Designing a minibinder against a bacterial HEPN domain protein

The target is a bacterial HEPN domain-containing protein, and the sequence here may be just one domain of it. Its binding site is a mostly helical surface with adjoining loops, carrying a mix of hydrophobic, polar and charged side chains.

Target sequence: MTLSWADKKILSQTRMAKAREFLEDAKGNFREGRVKTSINRSYYALLAAVRSVLILHGANPETHEGAITMLSLKFVKTELLPVETVKTFKLLFSRRTDADYGDFDSTDAADAEEAIRLASEAVEEIERLRTALLQRDEPYKNATEDKI

The starting design is an 83-residue helical minibinder: QSIREQLFDAFEAFAQYLMDGPDESDEDFDLDAFIQFLANFAEAAGLDDHADALRNGGLTADELIDYLDENPNFIDDLFEYLQ

Structure prediction before any mutation:
Amino acid sequence: MTLSWADKKILSQTRMAKAREFLEDAKGNFREGRVKTSINRSYYALLAAVRSVLILHGANPETHEGAITMLSLKFVKTELLPVETVKTFKLLFSRRTDADYGDFDSTDAADAEEAIRLASEAVEEIERLRTALLQRDEPYKNATEDKI
Amino acid sequence: QSIREQLFDAFEAFAQYLMDGPDESDEDFDLDAFIQFLANFAEAAGLDDHADALRNGGLTADELIDYLDENPNFIDDLFEYLQ
């Protein structure tokens, strides 16, 4: 079942709004000393932003690895995002995994602060990409319109 | 290394191959082996139409990307099977 362009735009906006909410949650948890939760929210902010642009290209990943892989193959190949955005995504996924499932807690406030900074920068970059993609929209936009 | 991690690493190697092109100083990437790897996993996951398409297509790297774009849930389906 294929989503209309209008539905894709609605989902994209919802996901970007969630990305911004998760960034504020990350900052709030950091201020309260909840380091692991802050890292978790930083990762989910970036994931939500990534999913906001993937849906504009018809990709709707539901796994973390799927989202990272599709970001790499879809936007890095086309040079719409720098490789550094994918590296940030992988780093934050690894830190989220360590914070949620690590056997030994080595995560500290510096890790959380860095995660917030990296997530904020990557979300900003993705926001610029999303805006550019929406400025190019057409009612019949499809995979043959891969630029932007 | 788990099978899930192997799949993730294989996709990463493919992504690096696309970025670098044929740079033999760093690594060899065998596109046909990668496609067969994906087809074998697709078959194991019960995604027989995907497995057949991958095995029969003689796909270039660009054609594989087109296939993945045309089948946007395929990567997720593989990872969900392997969870």

All structures and binding effects below are computed rather than measured, so they may be mistaken. Each trial is made on the best design so far and compared with it, and mutations carry forward only where stated.

Trial 1 is R4Y/D76Y. Binder Arg4, in helix 1, forms a salt bridge with target Glu65. Binder Asp76, in helix 5, rests against the target's Pro61 and Glu62 and hydrogen bonds to Thr63 and to the loop backbone at Glu62 and Thr63. If the binder takes on both mutations, its engagement will likely be impaired. No reliable bound structure emerges. Lost polar contacts are a plausible cause, but neither mutation can be singled out.

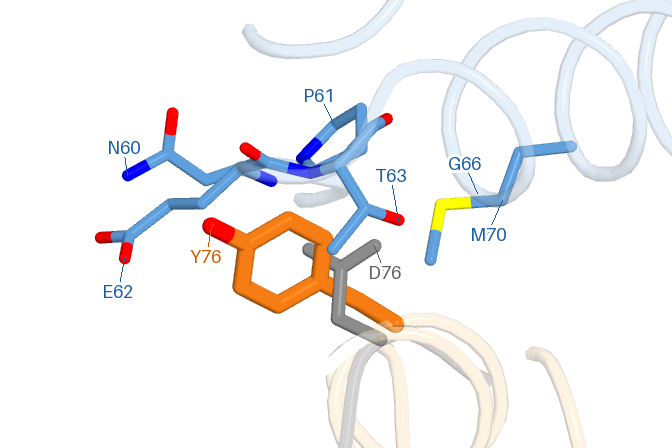
D76Y overlaid on the earlier pose near target Pro61, Glu62 and Thr63, with the old side chain gray, the new one orange and target residues blue. In every panel, a dashed line is a polar contact in that particular model; a bond that most other predictions lack is treated as absent in the text.

Trial 2 is F8S/F11Y, in helix 1. Phe8 lies against target Glu65 and Ile68, and Phe11 against target Thr69 and Leu73. Modelling the pair suggests poorer binding, and the binder's placement becomes uncertain. Removing one ring and adding a hydroxyl to the other may disrupt hydrophobic packing.

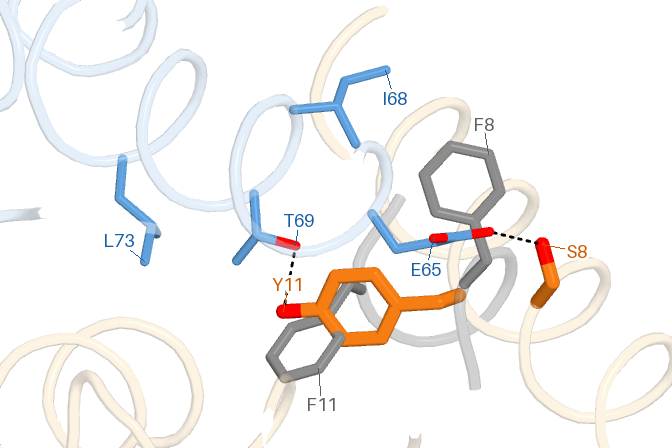
F8S/F11Y with target Glu65, Ile68, Thr69 and Leu73.

Trial 3 is D62Q, at a helix 4 aspartate that pairs with target Lys77. If it is applied, predicted binding stays flat. Gln62 makes no lasting contact with the target, so this salt bridge appears dispensable.

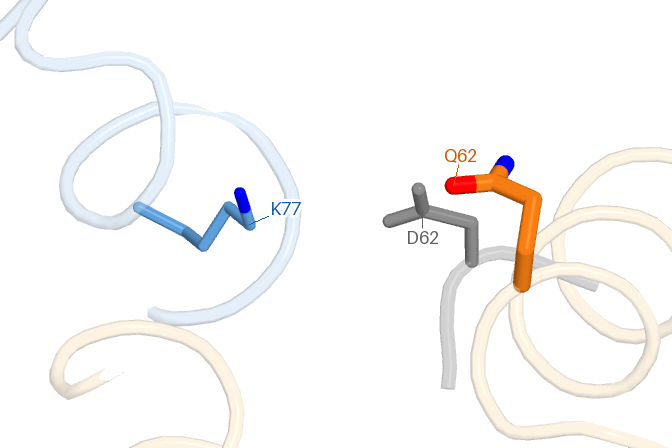
D62Q with target Lys77.

Trial 4 is D76R/E80K, in helix 5. Asp76 hydrogen bonds to the target loop, while Glu80 touches target Thr63 and sits near the like charge of target Glu62. With these mutations, engagement is expected to suffer. The complex cannot be modelled with confidence, though a long, positive arginine seems unlikely to replace aspartate as a hydrogen bond acceptor.

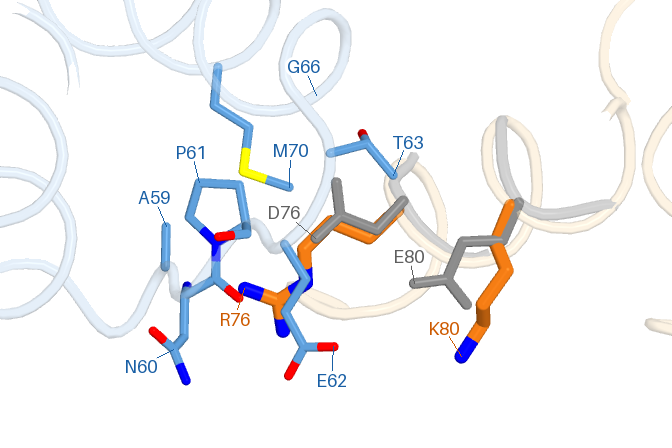
D76R/E80K overlaid on the earlier pose near target Pro61, Glu62 and Thr63.

Trial 5 is A15V/I65D. Ala15, in helix 1, only grazes target Ser72 and Leu73, and Ile65, in helix 4, leans on that same leucine. The calculation suggests far better binding, and both mutations carry forward. Val15 now sits against Ser72 and Leu73, Asp65 forms a salt bridge with target Lys77, and binder Met19 trades contact with target Val83 for Lys77. Fuller packing and the new charge pair may both help, but this trial cannot divide the credit.

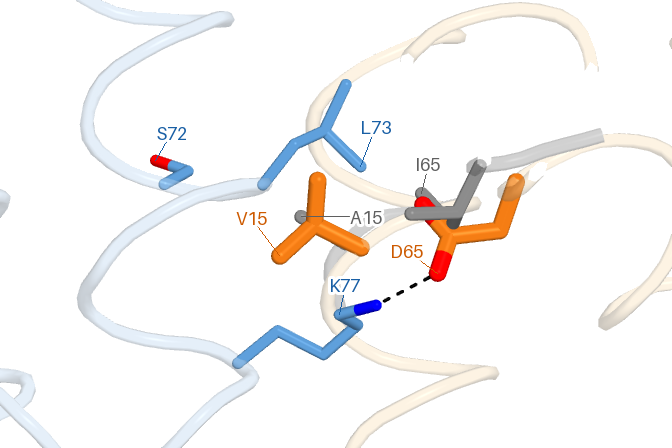
A15V/I65D with target Ser72, Leu73 and Lys77.

Trial 6 is R4Y/F14L, in helix 1. Arg4 pairs with target Glu65, and Phe14 contacts target Leu73. If both are applied, predicted binding goes down. Tyr4 hydrogen bonds to Glu65 but has no charge, Leu14 makes no consistent target contact, and binder Asp76 loses its packing against target Glu62. Either mutation could be responsible.

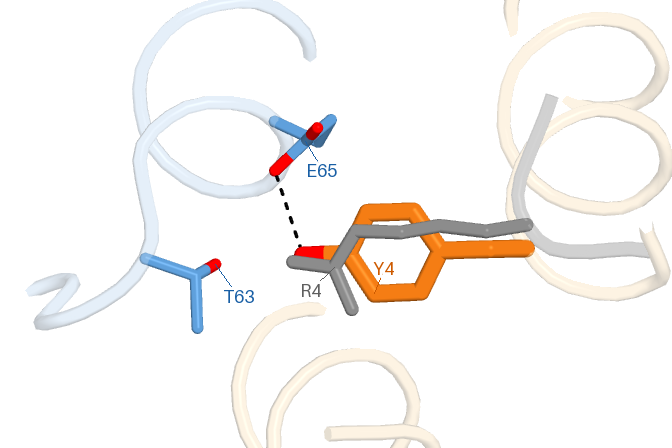
R4Y with target Thr63 and Glu65.

Trial 7 is V15L, at the valine that rests on target Ser72 and Leu73. If the binder takes it on, engagement will likely be impaired. Leu15 keeps Ser72 but reaches target Lys77 in place of Leu73, and a new backbone hydrogen bond between binder Asp69 and target Lys74 does not compensate. The compact valine probably fits this spot better.

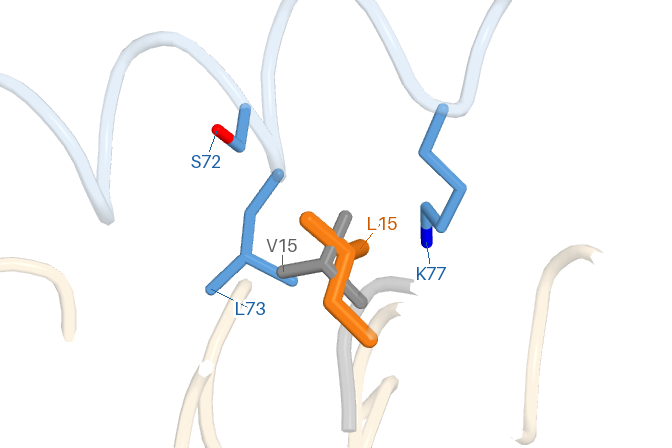
V15L with target Ser72, Leu73 and Lys77.

Trial 8 is R4D, which reverses the charge facing target Glu65. Modelling suggests far poorer binding, with no dependable bound arrangement. The likely reason is that a salt bridge gives way to repulsion between acids.

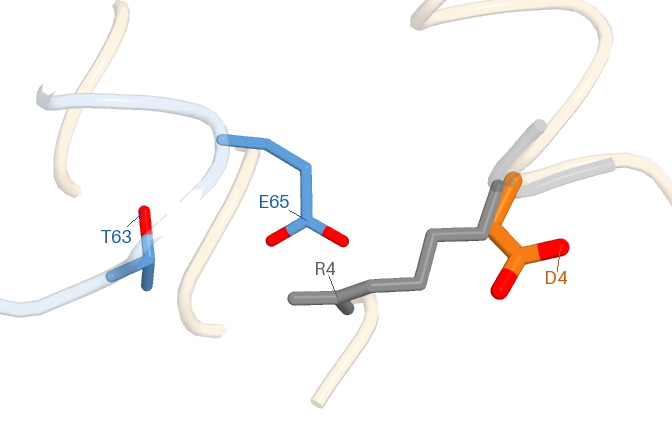
R4D overlaid on the earlier pose near target Thr63 and Glu65.

Trial 9 is E80K alone, at the glutamate that touches target Thr63 and lies near target Glu62. If it is applied, predicted binding goes up, and the mutation is kept. Lys80 forms a salt bridge with Glu62, apparently turning repulsion into attraction. This points to D76R as the problem in trial 4, although the background has changed since.

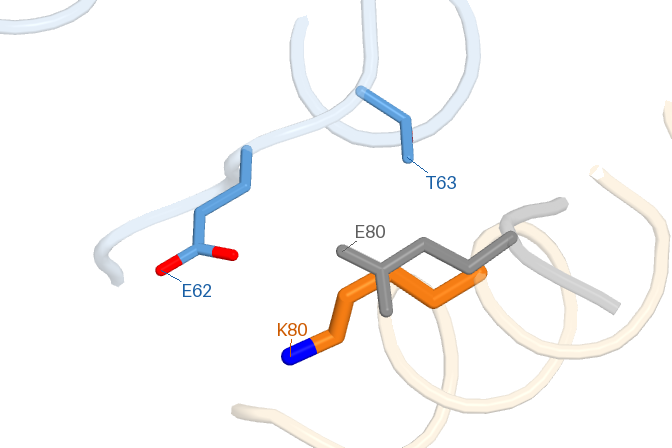
E80K with target Glu62 and Thr63.

Trial 10 is D69H, in helix 4, where Asp69 pairs with target Lys74. With histidine there, engagement is expected to be preserved. His69 lies against target Leu73 and Lys74, and that packing may offset the lost salt bridge. The best design so far keeps Asp69.

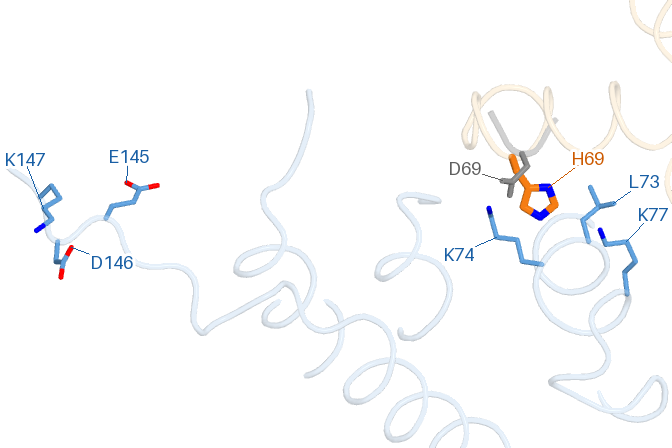
D69H with target Leu73, Lys74 and Lys77.

Trial 11 is F8K/D76T. Phe8 covers target Glu65 and Ile68, and Asp76 holds the target loop from Pro61 to Thr63. The calculation suggests poorer binding. Lys8 keeps the same neighbours but brings positive charge close to target Lys90, while Thr76 touches only Pro61, without the hydrogen bonds. Binder Ile75 and Phe79 also lose target Thr69 and Thr63, respectively. Both mutations could contribute.

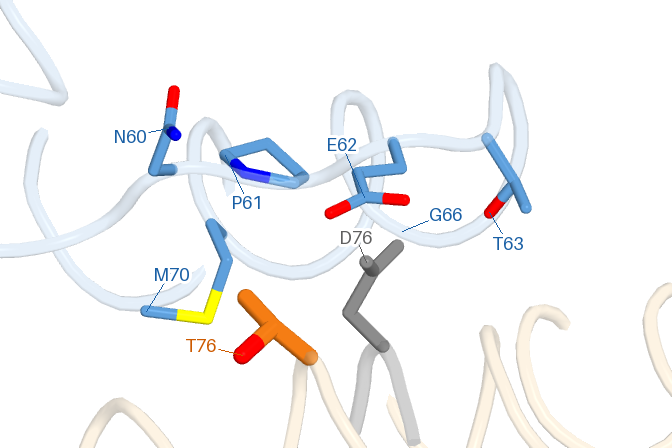
D76T with target Pro61, Glu62 and Thr63.

Trial 12 is E12Q/D65L. Glu12, in helix 1, forms a salt bridge with target Lys90, as Asp65 does with target Lys77. If both are applied, predicted binding falls. Gln12 hydrogen bonds to Lys90 and Leu65 rests on Lys77, but these neutral contacts seem not to make up for the lost charge pairing.

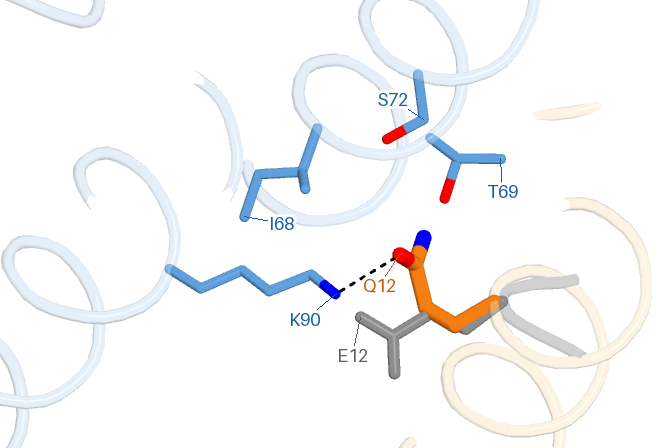
E12Q with target Ile68, Ser72 and Lys90.

Trial 13 is D69G/Q83M. Asp69 pairs with target Lys74, and Gln83, at the binder's C-terminus, just brushes target Thr63. If the binder takes on both, engagement will likely be preserved. Gly69 and Met83 make only marginal contact with those same partners, which again suggests that the bridge to Lys74 matters little.

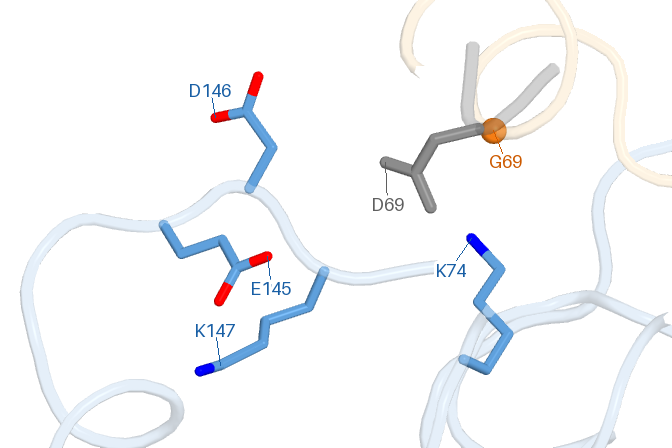
D69G with target Lys74, Glu145, Asp146 and Lys147.

Trial 14 is F41I, at a helix 2 position with no regular target contact. Modelling suggests better binding, and the mutation carries forward. Ile41 also stays off the interface, although binder Ile75 gains contact with target Met70. A shift in the binder's internal packing is possible, but the contacts do not establish a cause.

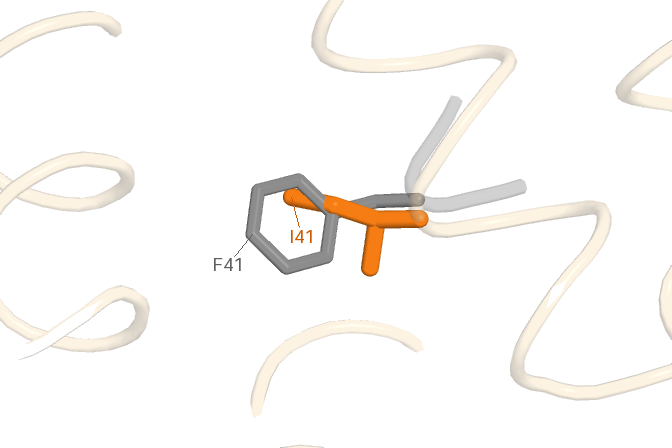
F41I, with no target residue close enough to be drawn.

Trial 15 is D65Y, replacing the aspartate paired with target Lys77. If it is applied, predicted binding stays flat, and Asp65 remains. Tyr65 lies against target Leu73 and Lys77 and hydrogen bonds to the Leu73 backbone, which may be a fair exchange for the salt bridge.

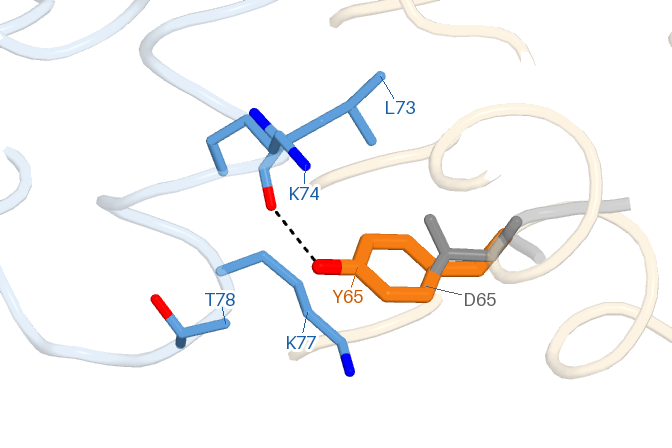
D65Y with target Leu73, Lys74 and Lys77.

Trial 16 is E12K, at the glutamate that pairs with target Lys90. With this mutation, engagement is expected to be impaired. Lys12 puts a positive charge beside Lys90, and binder Met19 loses contact with target Val76. Repulsion in place of attraction is the probable cause.

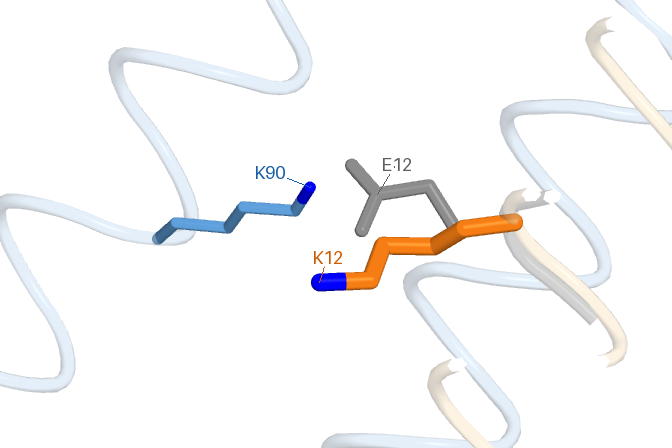
E12K with target Lys90.

Trial 17 is D65I, which swaps the aspartate paired with target Lys77 for the starting residue. The calculation suggests poorer binding. Ile65 hardly reaches Lys77 and offers neither aspartate's charge nor tyrosine's hydrogen bond and packing. This supports a role for Asp65 in the gain of trial 5.

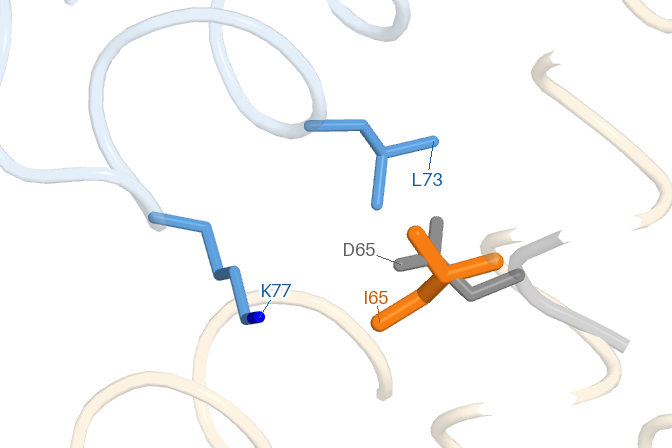
D65I with target Leu73 and Lys77.

Trial 18 is A10G/L68F. Ala10, in helix 1, has no stable target contact, and Leu68, in helix 4, only skims target Leu73. If both are applied, predicted binding stays about level, and neither is kept. Gly10 and Phe68 add no new contacts, and binder Ile75 loses target Met70, so that contact alone is a doubtful explanation for trial 14.

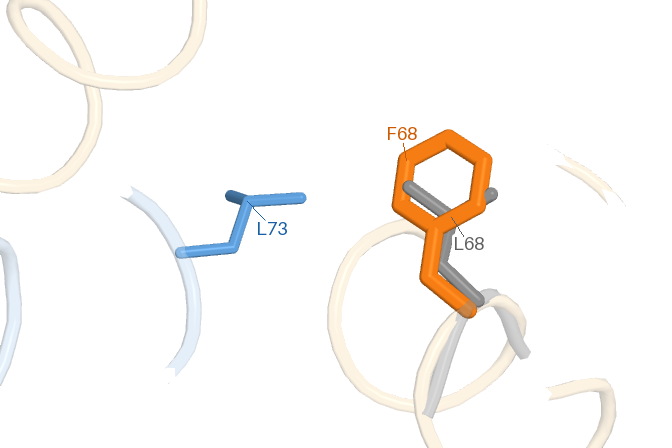
L68F with target Leu73.

The best design overall carries A15V/F41I/I65D/E80K. It is predicted to bind far better than the start, and its interface is modelled with confidence.

Its sequence: QSIREQLFDAFEAFVQYLMDGPDESDEDFDLDAFIQFLANIAEAAGLDDHADALRNGGLTADELDDYLDENPNFIDDLFKYLQ

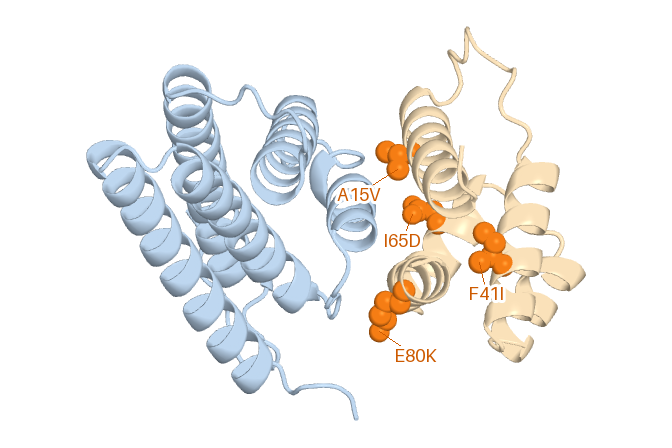
The whole final complex, with the target pale blue, the binder pale orange and the side chains that differ from the start as orange spheres.

Against this target, the predictions favor hydrophobic packing bordered by matched charges. Binder Phe8, Phe11, Phe14, Val15, Leu18 and Met19 cover the target from Glu65 to Lys77, while Ile75 meets target Thr69 and Met70, and Phe79 meets target Thr63, Glu65 and Gly66. Valine is preferred to leucine at position 15. Variants that replace the helix 1 phenylalanines fare worse, though each carries a second mutation.

Around that patch, the favored binder residues are Arg4 opposite target Glu65, Glu12 opposite target Lys90 and Lys80 opposite target Glu62. Binder position 65 does best with a side chain that makes a polar contact, either aspartate or tyrosine. Asp76 looks worth keeping for its hydrogen bonds to the target loop, although it is never changed alone. Binder positions 62 and 69 appear tolerant, and isoleucine is favored at 41 for unclear reasons. The predictions argue against stripping aromatic packing from helix 1, giving up the loop hydrogen bonds, and above all placing like charges opposite target Glu62, Glu65 or Lys90.